The target is a bacterial RES domain-containing protein.

Target sequence: MLVYRIAGSKYAHDLSGMGAALFGGRWNKKGIPVLYTSESQALSLLETVVNTPPMLVPQMELLILKIPDDSIEEIKGDALPKNWFKYPAPTILAEMGSKWAIQKSTLALKVPSSIIPSSFNYLLNCWHPRFSEVELLSREIFHFDPRLKK

Starting minibinder sequence: QENLTREEIEEIVIDAMIELGSIAQRDRRENGEPSEAQRLLRQLFDLLDSSDDGWEKAFNLIMKYRAQ

Structure prediction before any mutation:
């Protein structure tokens, strides 16, 4: 199946998950290497826009990844606390994602988007033995329209 | 000229940790055991988490590693 990631050109080549490990994220604690991807290019753009605080528009790249579809665990929205979508995120989310990554039960974790909860993001476990099956199909310069962030 | 800004130190540390992460990922796939890169990353994460000057300490540890 295809998943999508938008990243600044400086670190777009990095599939080790160290960006998430360095800073933590909604679904991972610091030290836990995961790669955040989205089910669509449009969702990946929305996730990038909300997480890019300044007016500065760095050069971006779009990554198209192919992943196996037989190693995916899902966190269903009805299993989440009512405030799960809030900013800042409740720490239980990072605990859930980190536990999944440490257990190495599946390559991917399907989670609802806090921006569009009927849409999904896919965390890729960079520690999982099957991460070698993740294929980078395309890496292209992505033009970030400056009207998207004023 | 030998004095680096805080921002320059952080960038060097981030770049080095990304490189080490890629090495550690490859080593895990091939060997299945913690590598030197993975042990160094753990030390670097501990430094960044533990003190106000963790970035400078992490930078110094990286420089020692590269000098070997």
């Amino acid at each position: 199946m295809l998943v999508y990631r938008i990243a600044g050109s400086k670190y777009a080549h990095d599939l080790s998950g160290m960006g998430a490990a360095l800073f933590g994220g909604r679904w991972n604690k610091k030290g836990i290497p995961v790669l955040y991807t989205s089910e669509s290019q449009a969702l990946s753009l929305l996730e990038t826009v909300v997480n890019t605080p300044p007016m500065l528009v760095p050069q971006m790249e779009l990554l198209i990844l192919k992943i196996p579809d037989d190693s995916i665990e899902e966190i269903k929205g009805d299993a989440l606390p009512k405030n799960w979508f809030k900013y800042p995120a409740p720490t239980i989310l990072a605990e859930m994602g980190s536990k999944w990554a440490i257990q190495k039960s599946t390559l991917a974790l399907k989670v609802p988007s806090s921006i569009i909860p009927s849409s999904f993001n896919y965390l890729l476990n960079c520690w999982h033995p099957r991460f070698s099956e993740v294929e980078l199909l395309s890496r292209e310069i992505f033009h970030f329209d400056p009207r998207l962030k004023k | 000229q030998e004095n680096l800004t805080r921002e320059e130190i952080e960038e060097i540390v981030i770049d080095a940790m990304i490189e080490l992460g890629s090495i550690a990922q490859r080593d895990r796939r091939e060997n299945g055991e913690p590598s030197e890169a993975q042990r160094l990353l753990r030390q670097l994460f501990d430094l960044l988490d533990s003190s106000d000057d963790g970035w400078e300490k992490a930078f110094n540890l990286i420089m020692k590693y590269r000098a070997q």

All structures and outcomes described here are model predictions, and none is an experimental measurement.

## Step 1: position 41

The mutation is L to V at position 41, in the binder's second helix, where leucine rests against target M18. The variant scores below the starting design, which remains the parent sequence.

V41 only grazes M18, and binder Q25 loses its hydrogen bond to the backbone of target L15. Valine is also hydrophobic but is a carbon shorter, so it probably lacks the reach to cover the methionine.

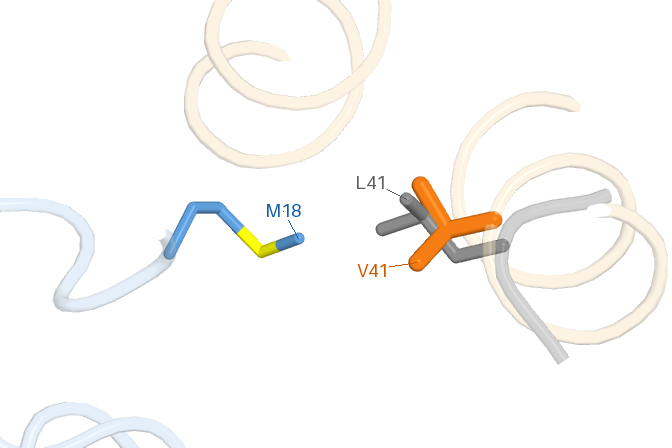
L to V at position 41 beside target M18, with the old side chain in gray, the new one in orange and the target in blue. In every panel, a dashed line is a polar contact in that particular model; a bond that most other predictions lack is treated as absent in the text.

## Step 2: position 28

In the binder's first helix, R to Y at position 28 replaces an arginine that just brushes target C126 and W127. Computed binding goes down, and R28 stays.

Y28 does settle against target W127 and P129, and binder Q38 also reaches W127. Elsewhere, however, binder D15 loses its salt bridge to target K10, binder I14 leaves target F23, and binder Q25 leaves target S16. Fitting the ring may shift the helix enough to cost more than the new packing returns.

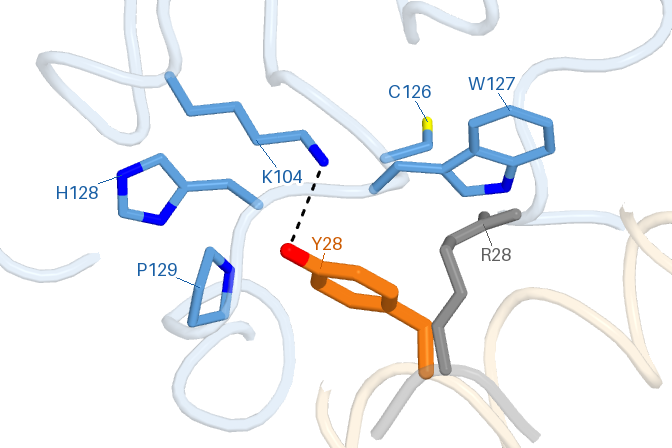
R to Y at position 28, with target K104, C126, W127, H128 and P129.

## Step 3: position 45

F to N at position 45 alters the binder's second helix, where phenylalanine lies against target M18, A21, L22 and G31. The calculation strongly disfavors the variant, and it is dropped.

No reliable binding pose emerges, so there are no new contacts to interpret. The site is largely nonpolar, and a small polar amide is likely a poor substitute for a broad hydrophobic ring.

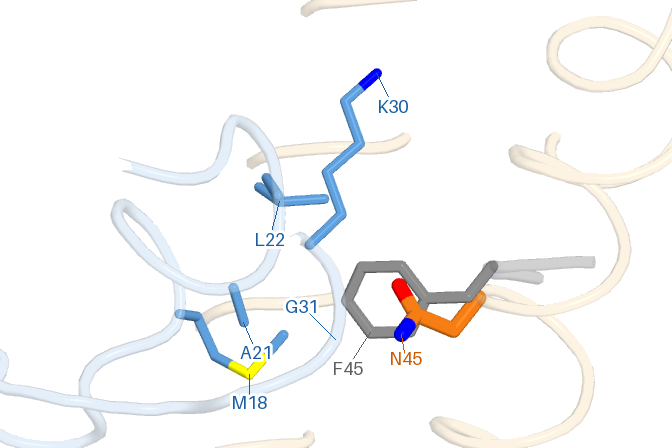
F to N at position 45, with target M18, A21, L22, K30 and G31.

## Step 4: position 45

F to L at position 45 puts an aliphatic side chain in place of the ring that meets target M18, A21, L22 and G31. This variant scores far below the parent sequence, which keeps F45.

Again the prediction cannot place the binder with confidence. Since leucine is nonpolar too, hydrophobicity alone seems insufficient here, and the size or flat shape of phenylalanine probably matters.

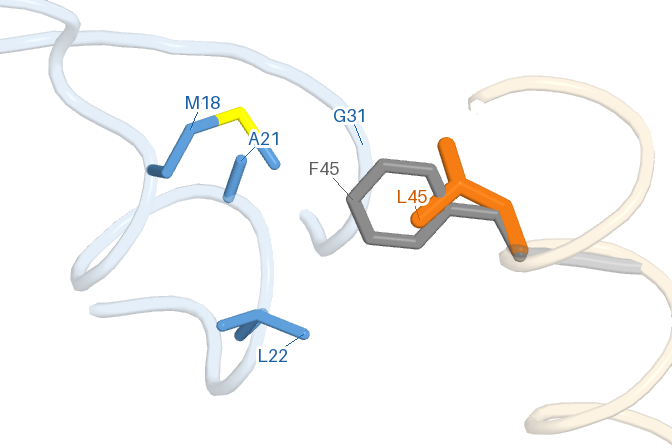
F to L at position 45, with the variant laid onto the parent's pose near target M18, A21, L22 and G31.

## Step 5: position 15

The mutation is D to N at position 15, in the binder's first helix. The aspartate forms a salt bridge with target K10 and a hydrogen bond with target Y11. The change is predicted to weaken binding and is not kept.

N15 makes neither interaction and only skims Y11. Binder M17 and I18 pick up target M18, while binder I14 loses target F23. Asparagine is nearly the same size as aspartate, which points to the missing negative charge as the likely cause.

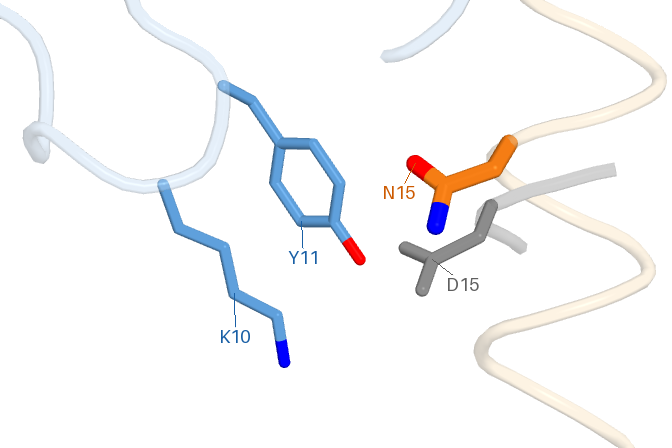
D to N at position 15, with target K10 and Y11.

## Step 6: position 15

D to P at position 15 exchanges the same partner of target K10 and Y11 for a proline. The variant underperforms in silico, leaving the parent sequence as it is.

P15 retains just a faint contact with Y11. Binder I18 gains target M18 and binder A24 gains target W127, but binder I14 again loses target F23. Proline cannot pair with the lysine, and its lack of a backbone NH may also strain the helix.

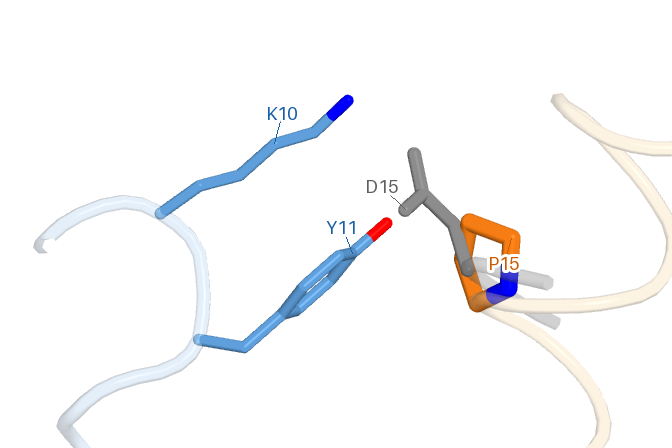
D to P at position 15, with target K10 and Y11.

## Step 7: position 29

R to L at position 29 changes a residue late in the binder's first helix, where arginine lies against target S132. Computed binding goes up, and the L29 variant becomes the parent sequence.

Leucine keeps the S132 contact and adds target F131. The arginine had no salt bridge to give up, and a compact hydrophobic side chain plausibly suits the neighboring aromatic ring better than a long, flexible, charged one.

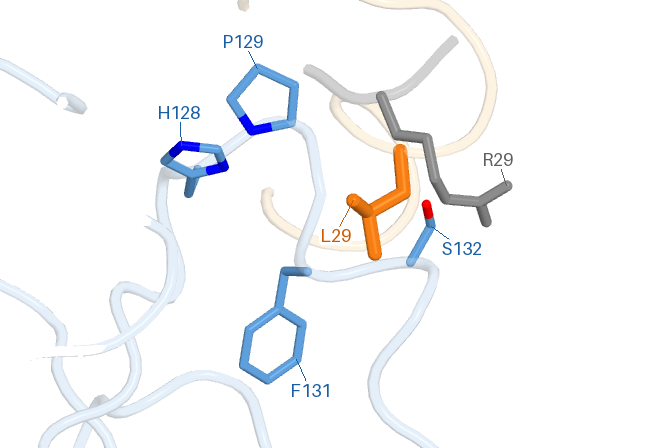
R to L at position 29, with target H128, P129, F131 and S132.

## Step 8: position 45

F to L at position 45 is now made on the parent sequence carrying L29, in which F45 still covers target M18, A21, L22 and G31. The variant underperforms by a wide margin in silico and is discarded.

This time there is a pose to inspect, and L45 holds on to target L22 alone. Leucine appears too small to span the patch, and having L29 does not make up for it.

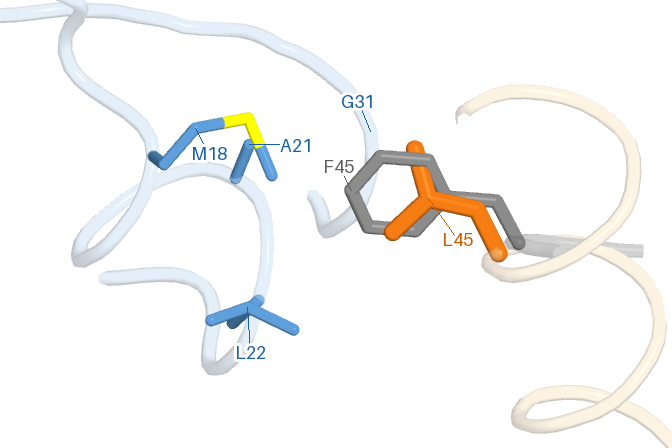
F to L at position 45 in the L29 background, with target M18, A21, L22 and G31.

## Step 9: position 15

D to F at position 15 sets an aromatic ring where aspartate bonds to target K10 and Y11. The calculation disfavors it, so D15 remains.

F15 lies against both target residues, but the salt bridge and hydrogen bond are gone. Nonpolar contact with the same neighbors apparently does not replace those polar interactions.

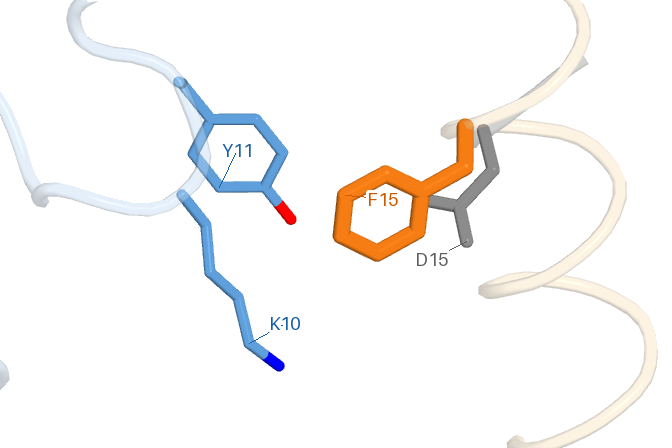
D to F at position 15, with target K10 and Y11.

## Step 10: position 29

L to T at position 29 replaces the leucine that sits on target F131 and S132. Computed binding falls sharply, and the parent sequence keeps L29.

T29 has no stable contact with the target. Binder I18 gains target M18 and binder L41 gains target W127, while the contact of binder I14 with target F23 and the salt bridge from binder D15 to target K10 disappear. Threonine is short, polar and less suited to helices, so this end of the helix may lose its hold and let the binder shift.

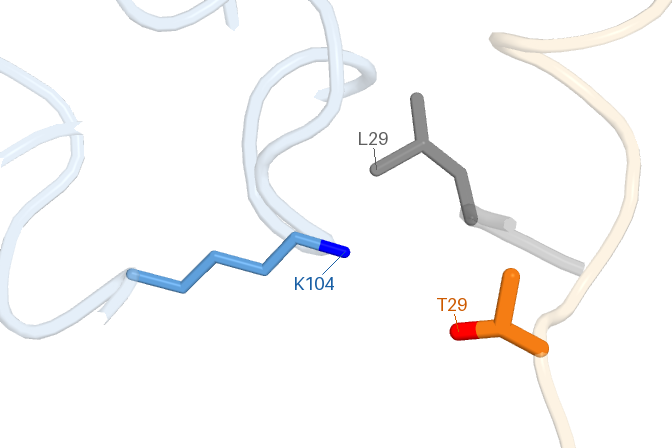
L to T at position 29, with the parent binder laid onto the new pose and target K104 drawn.

## Step 11: position 11

Early in the binder's first helix, E to W at position 11 replaces a glutamate that forms a salt bridge with target K10. The variant scores below the parent sequence and is set aside.

For all its bulk, W11 makes only glancing contact with target K10 and Y11. The lysine seems to favor acidic partners at both binder positions 11 and 15.

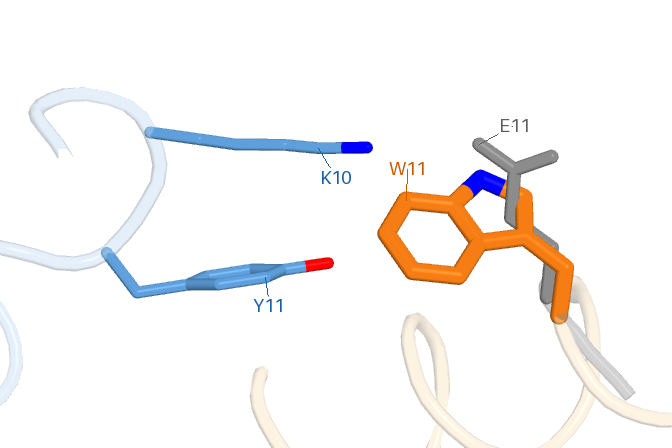
E to W at position 11, with target K10 and Y11.

## Step 12: position 25

The mutation is Q to H at position 25, in the binder's first helix. Glutamine hydrogen-bonds to the backbone of target L15 and rests on target S16 and F131. Histidine is predicted to weaken binding, and Q25 is retained.

H25 keeps S16 and F131 and adds target C126, but the backbone hydrogen bond is lost, as is the contact between binder I14 and target L22. The stiffer ring probably cannot put a polar group where the flexible glutamine does.

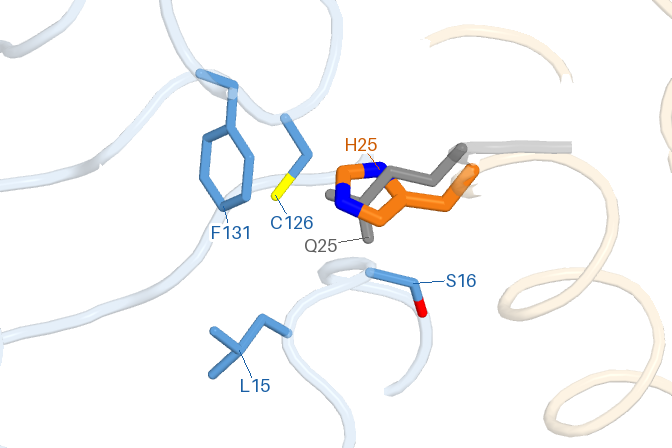
Q to H at position 25, with target L15, S16, C126 and F131.

## Step 13: position 15

D to Q at position 15 substitutes a longer, neutral amide for the aspartate that engages target K10 and Y11. Computed binding drops, and the mutation is not carried forward.

Q15 both hydrogen-bonds to Y11 and rests against it, yet has no salt bridge to K10. Asparagine, proline, phenylalanine and glutamine all remove the charge and all score below aspartate, so the ion pair is the likeliest common explanation.

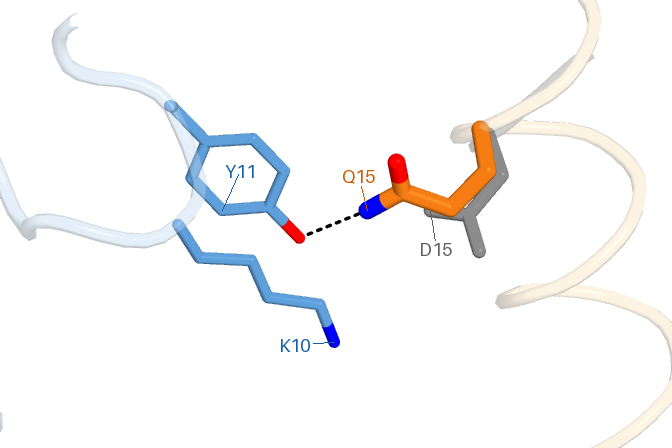
D to Q at position 15, with target K10 and Y11.

## Step 14: position 18

I to Y at position 18 changes the middle of the binder's first helix, where isoleucine contacts target Y11 and D14. The variant outperforms the parent sequence in silico and takes its place, now carrying both Y18 and L29.

Binder Y18 keeps those contacts, extends to target M18, G19 and L22, and hydrogen-bonds to the backbone of G19. The ring likely fills space that isoleucine left open, while the hydroxyl finds a polar partner. This step does not separate the value of the ring from that of the hydroxyl.

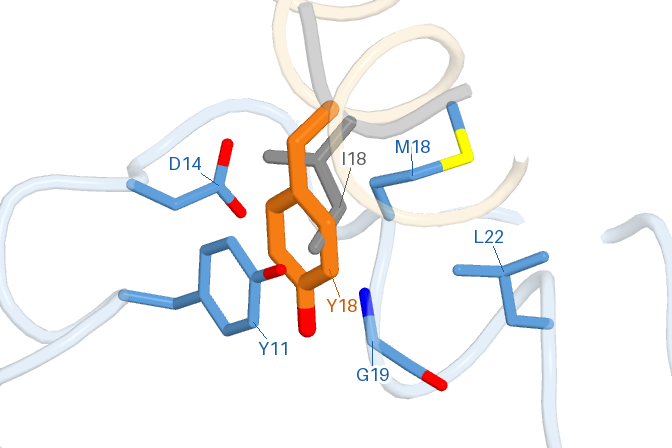
I to Y at position 18, with target Y11, D14, M18, G19 and L22.

## Step 15: position 45

F to W at position 45 enlarges the ring that lies on target M18, A21, L22 and G31. The calculation disfavors tryptophan, and F45 stays in the parent sequence.

W45 still meets A21 and G31 but loses M18 and L22. The larger ring may have to turn away from those side chains to fit. With asparagine and leucine also scoring below it, phenylalanine looks closely matched to this site in size and shape.

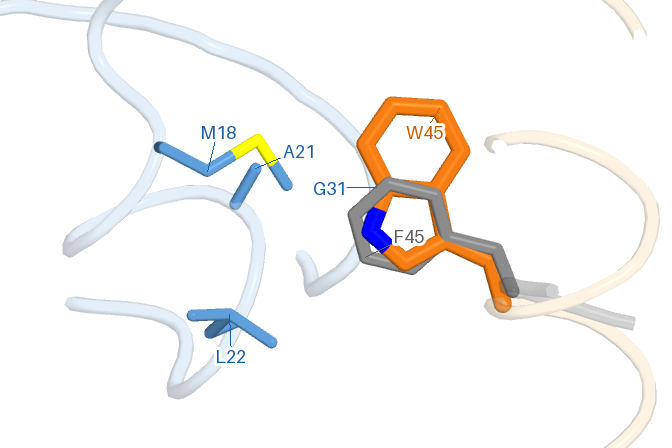
F to W at position 45, with target M18, A21, L22 and G31.

## Step 16: position 29

L to W at position 29 replaces a leucine that, in the current parent sequence, contacts target P129 and S132. The variant scores below the parent and is not adopted.

W29 finds no lasting contact with the target, and neighboring binder R28 loses its packing against target W127. Tryptophan may be too bulky to sit where leucine does. Together with the arginine and threonine results, this suggests a preference for a medium-sized nonpolar side chain.

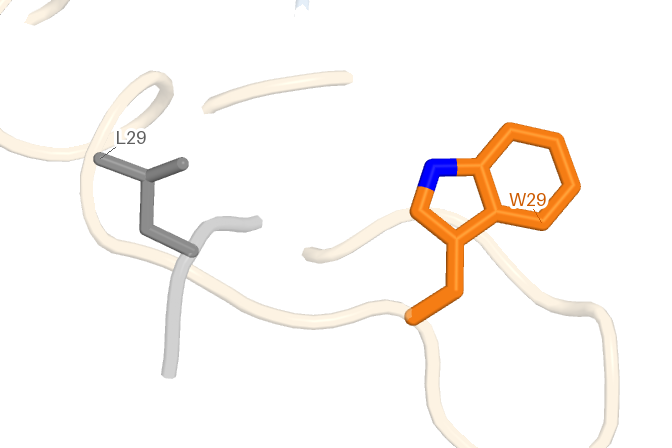
L to W at position 29, with the parent binder laid onto the new pose and no target residue near enough to draw.

## Step 17: position 52

D to K at position 52 reverses the charge of a binder loop residue that has no consistent contact with the target. Computed binding is essentially unchanged, and the parent sequence keeps D52.

K52 does not engage the target either, which probably explains why the charge makes so little difference.

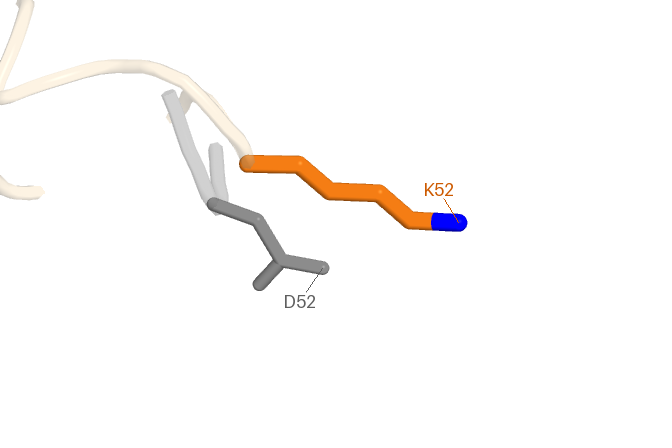
D to K at position 52, with no target residue near enough to draw.

## The resulting design

The best design carries R to L at position 29 and I to Y at position 18. It scores far above the starting design, and its interface is predicted with confidence.

Final sequence: QENLTREEIEEIVIDAMYELGSIAQRDRLENGEPSEAQRLLRQLFDLLDSSDDGWEKAFNLIMKYRAQ

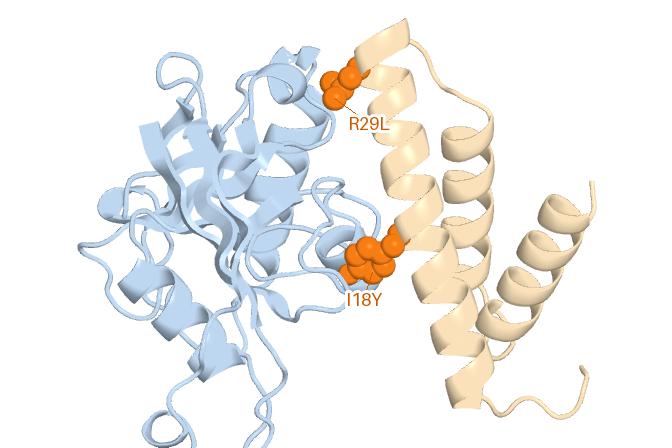
The whole final complex, with the target in pale blue, the binder in pale orange and the side chains that differ from the start as orange spheres.

## What the target favors

The predictions favor close hydrophobic coverage of the target helix bearing M18, A21, L22 and F23. Binder position 45 is especially sensitive and prefers phenylalanine: the smaller residues tried are strongly disfavored, and tryptophan also scores lower. Position 41 prefers the reach of leucine to valine. At position 18, tyrosine is favored, spanning from target Y11 to L22 and bonding to the G19 backbone. Binder I14 and M17 add to this packing, though neither was mutated.

The polar contacts call for specific partners. The calculation favors acidic residues at binder positions 11 and 15, facing target K10, with D15 also bonding to target Y11. It favors glutamine over histidine at position 25, where the amide reaches the backbone of target L15.

Near target P129, F131 and S132, leucine is the best residue tried at binder position 29, and arginine is preferred to tyrosine beside it at position 28. The predictions argue against neutralizing the acidic pair, shortening the hydrophobic side chains, or adding a ring simply to gain contact. Among the mutations to an aromatic residue, only tyrosine at position 18 is predicted to strengthen binding, and it adds packing and a hydrogen bond while keeping the contacts already there.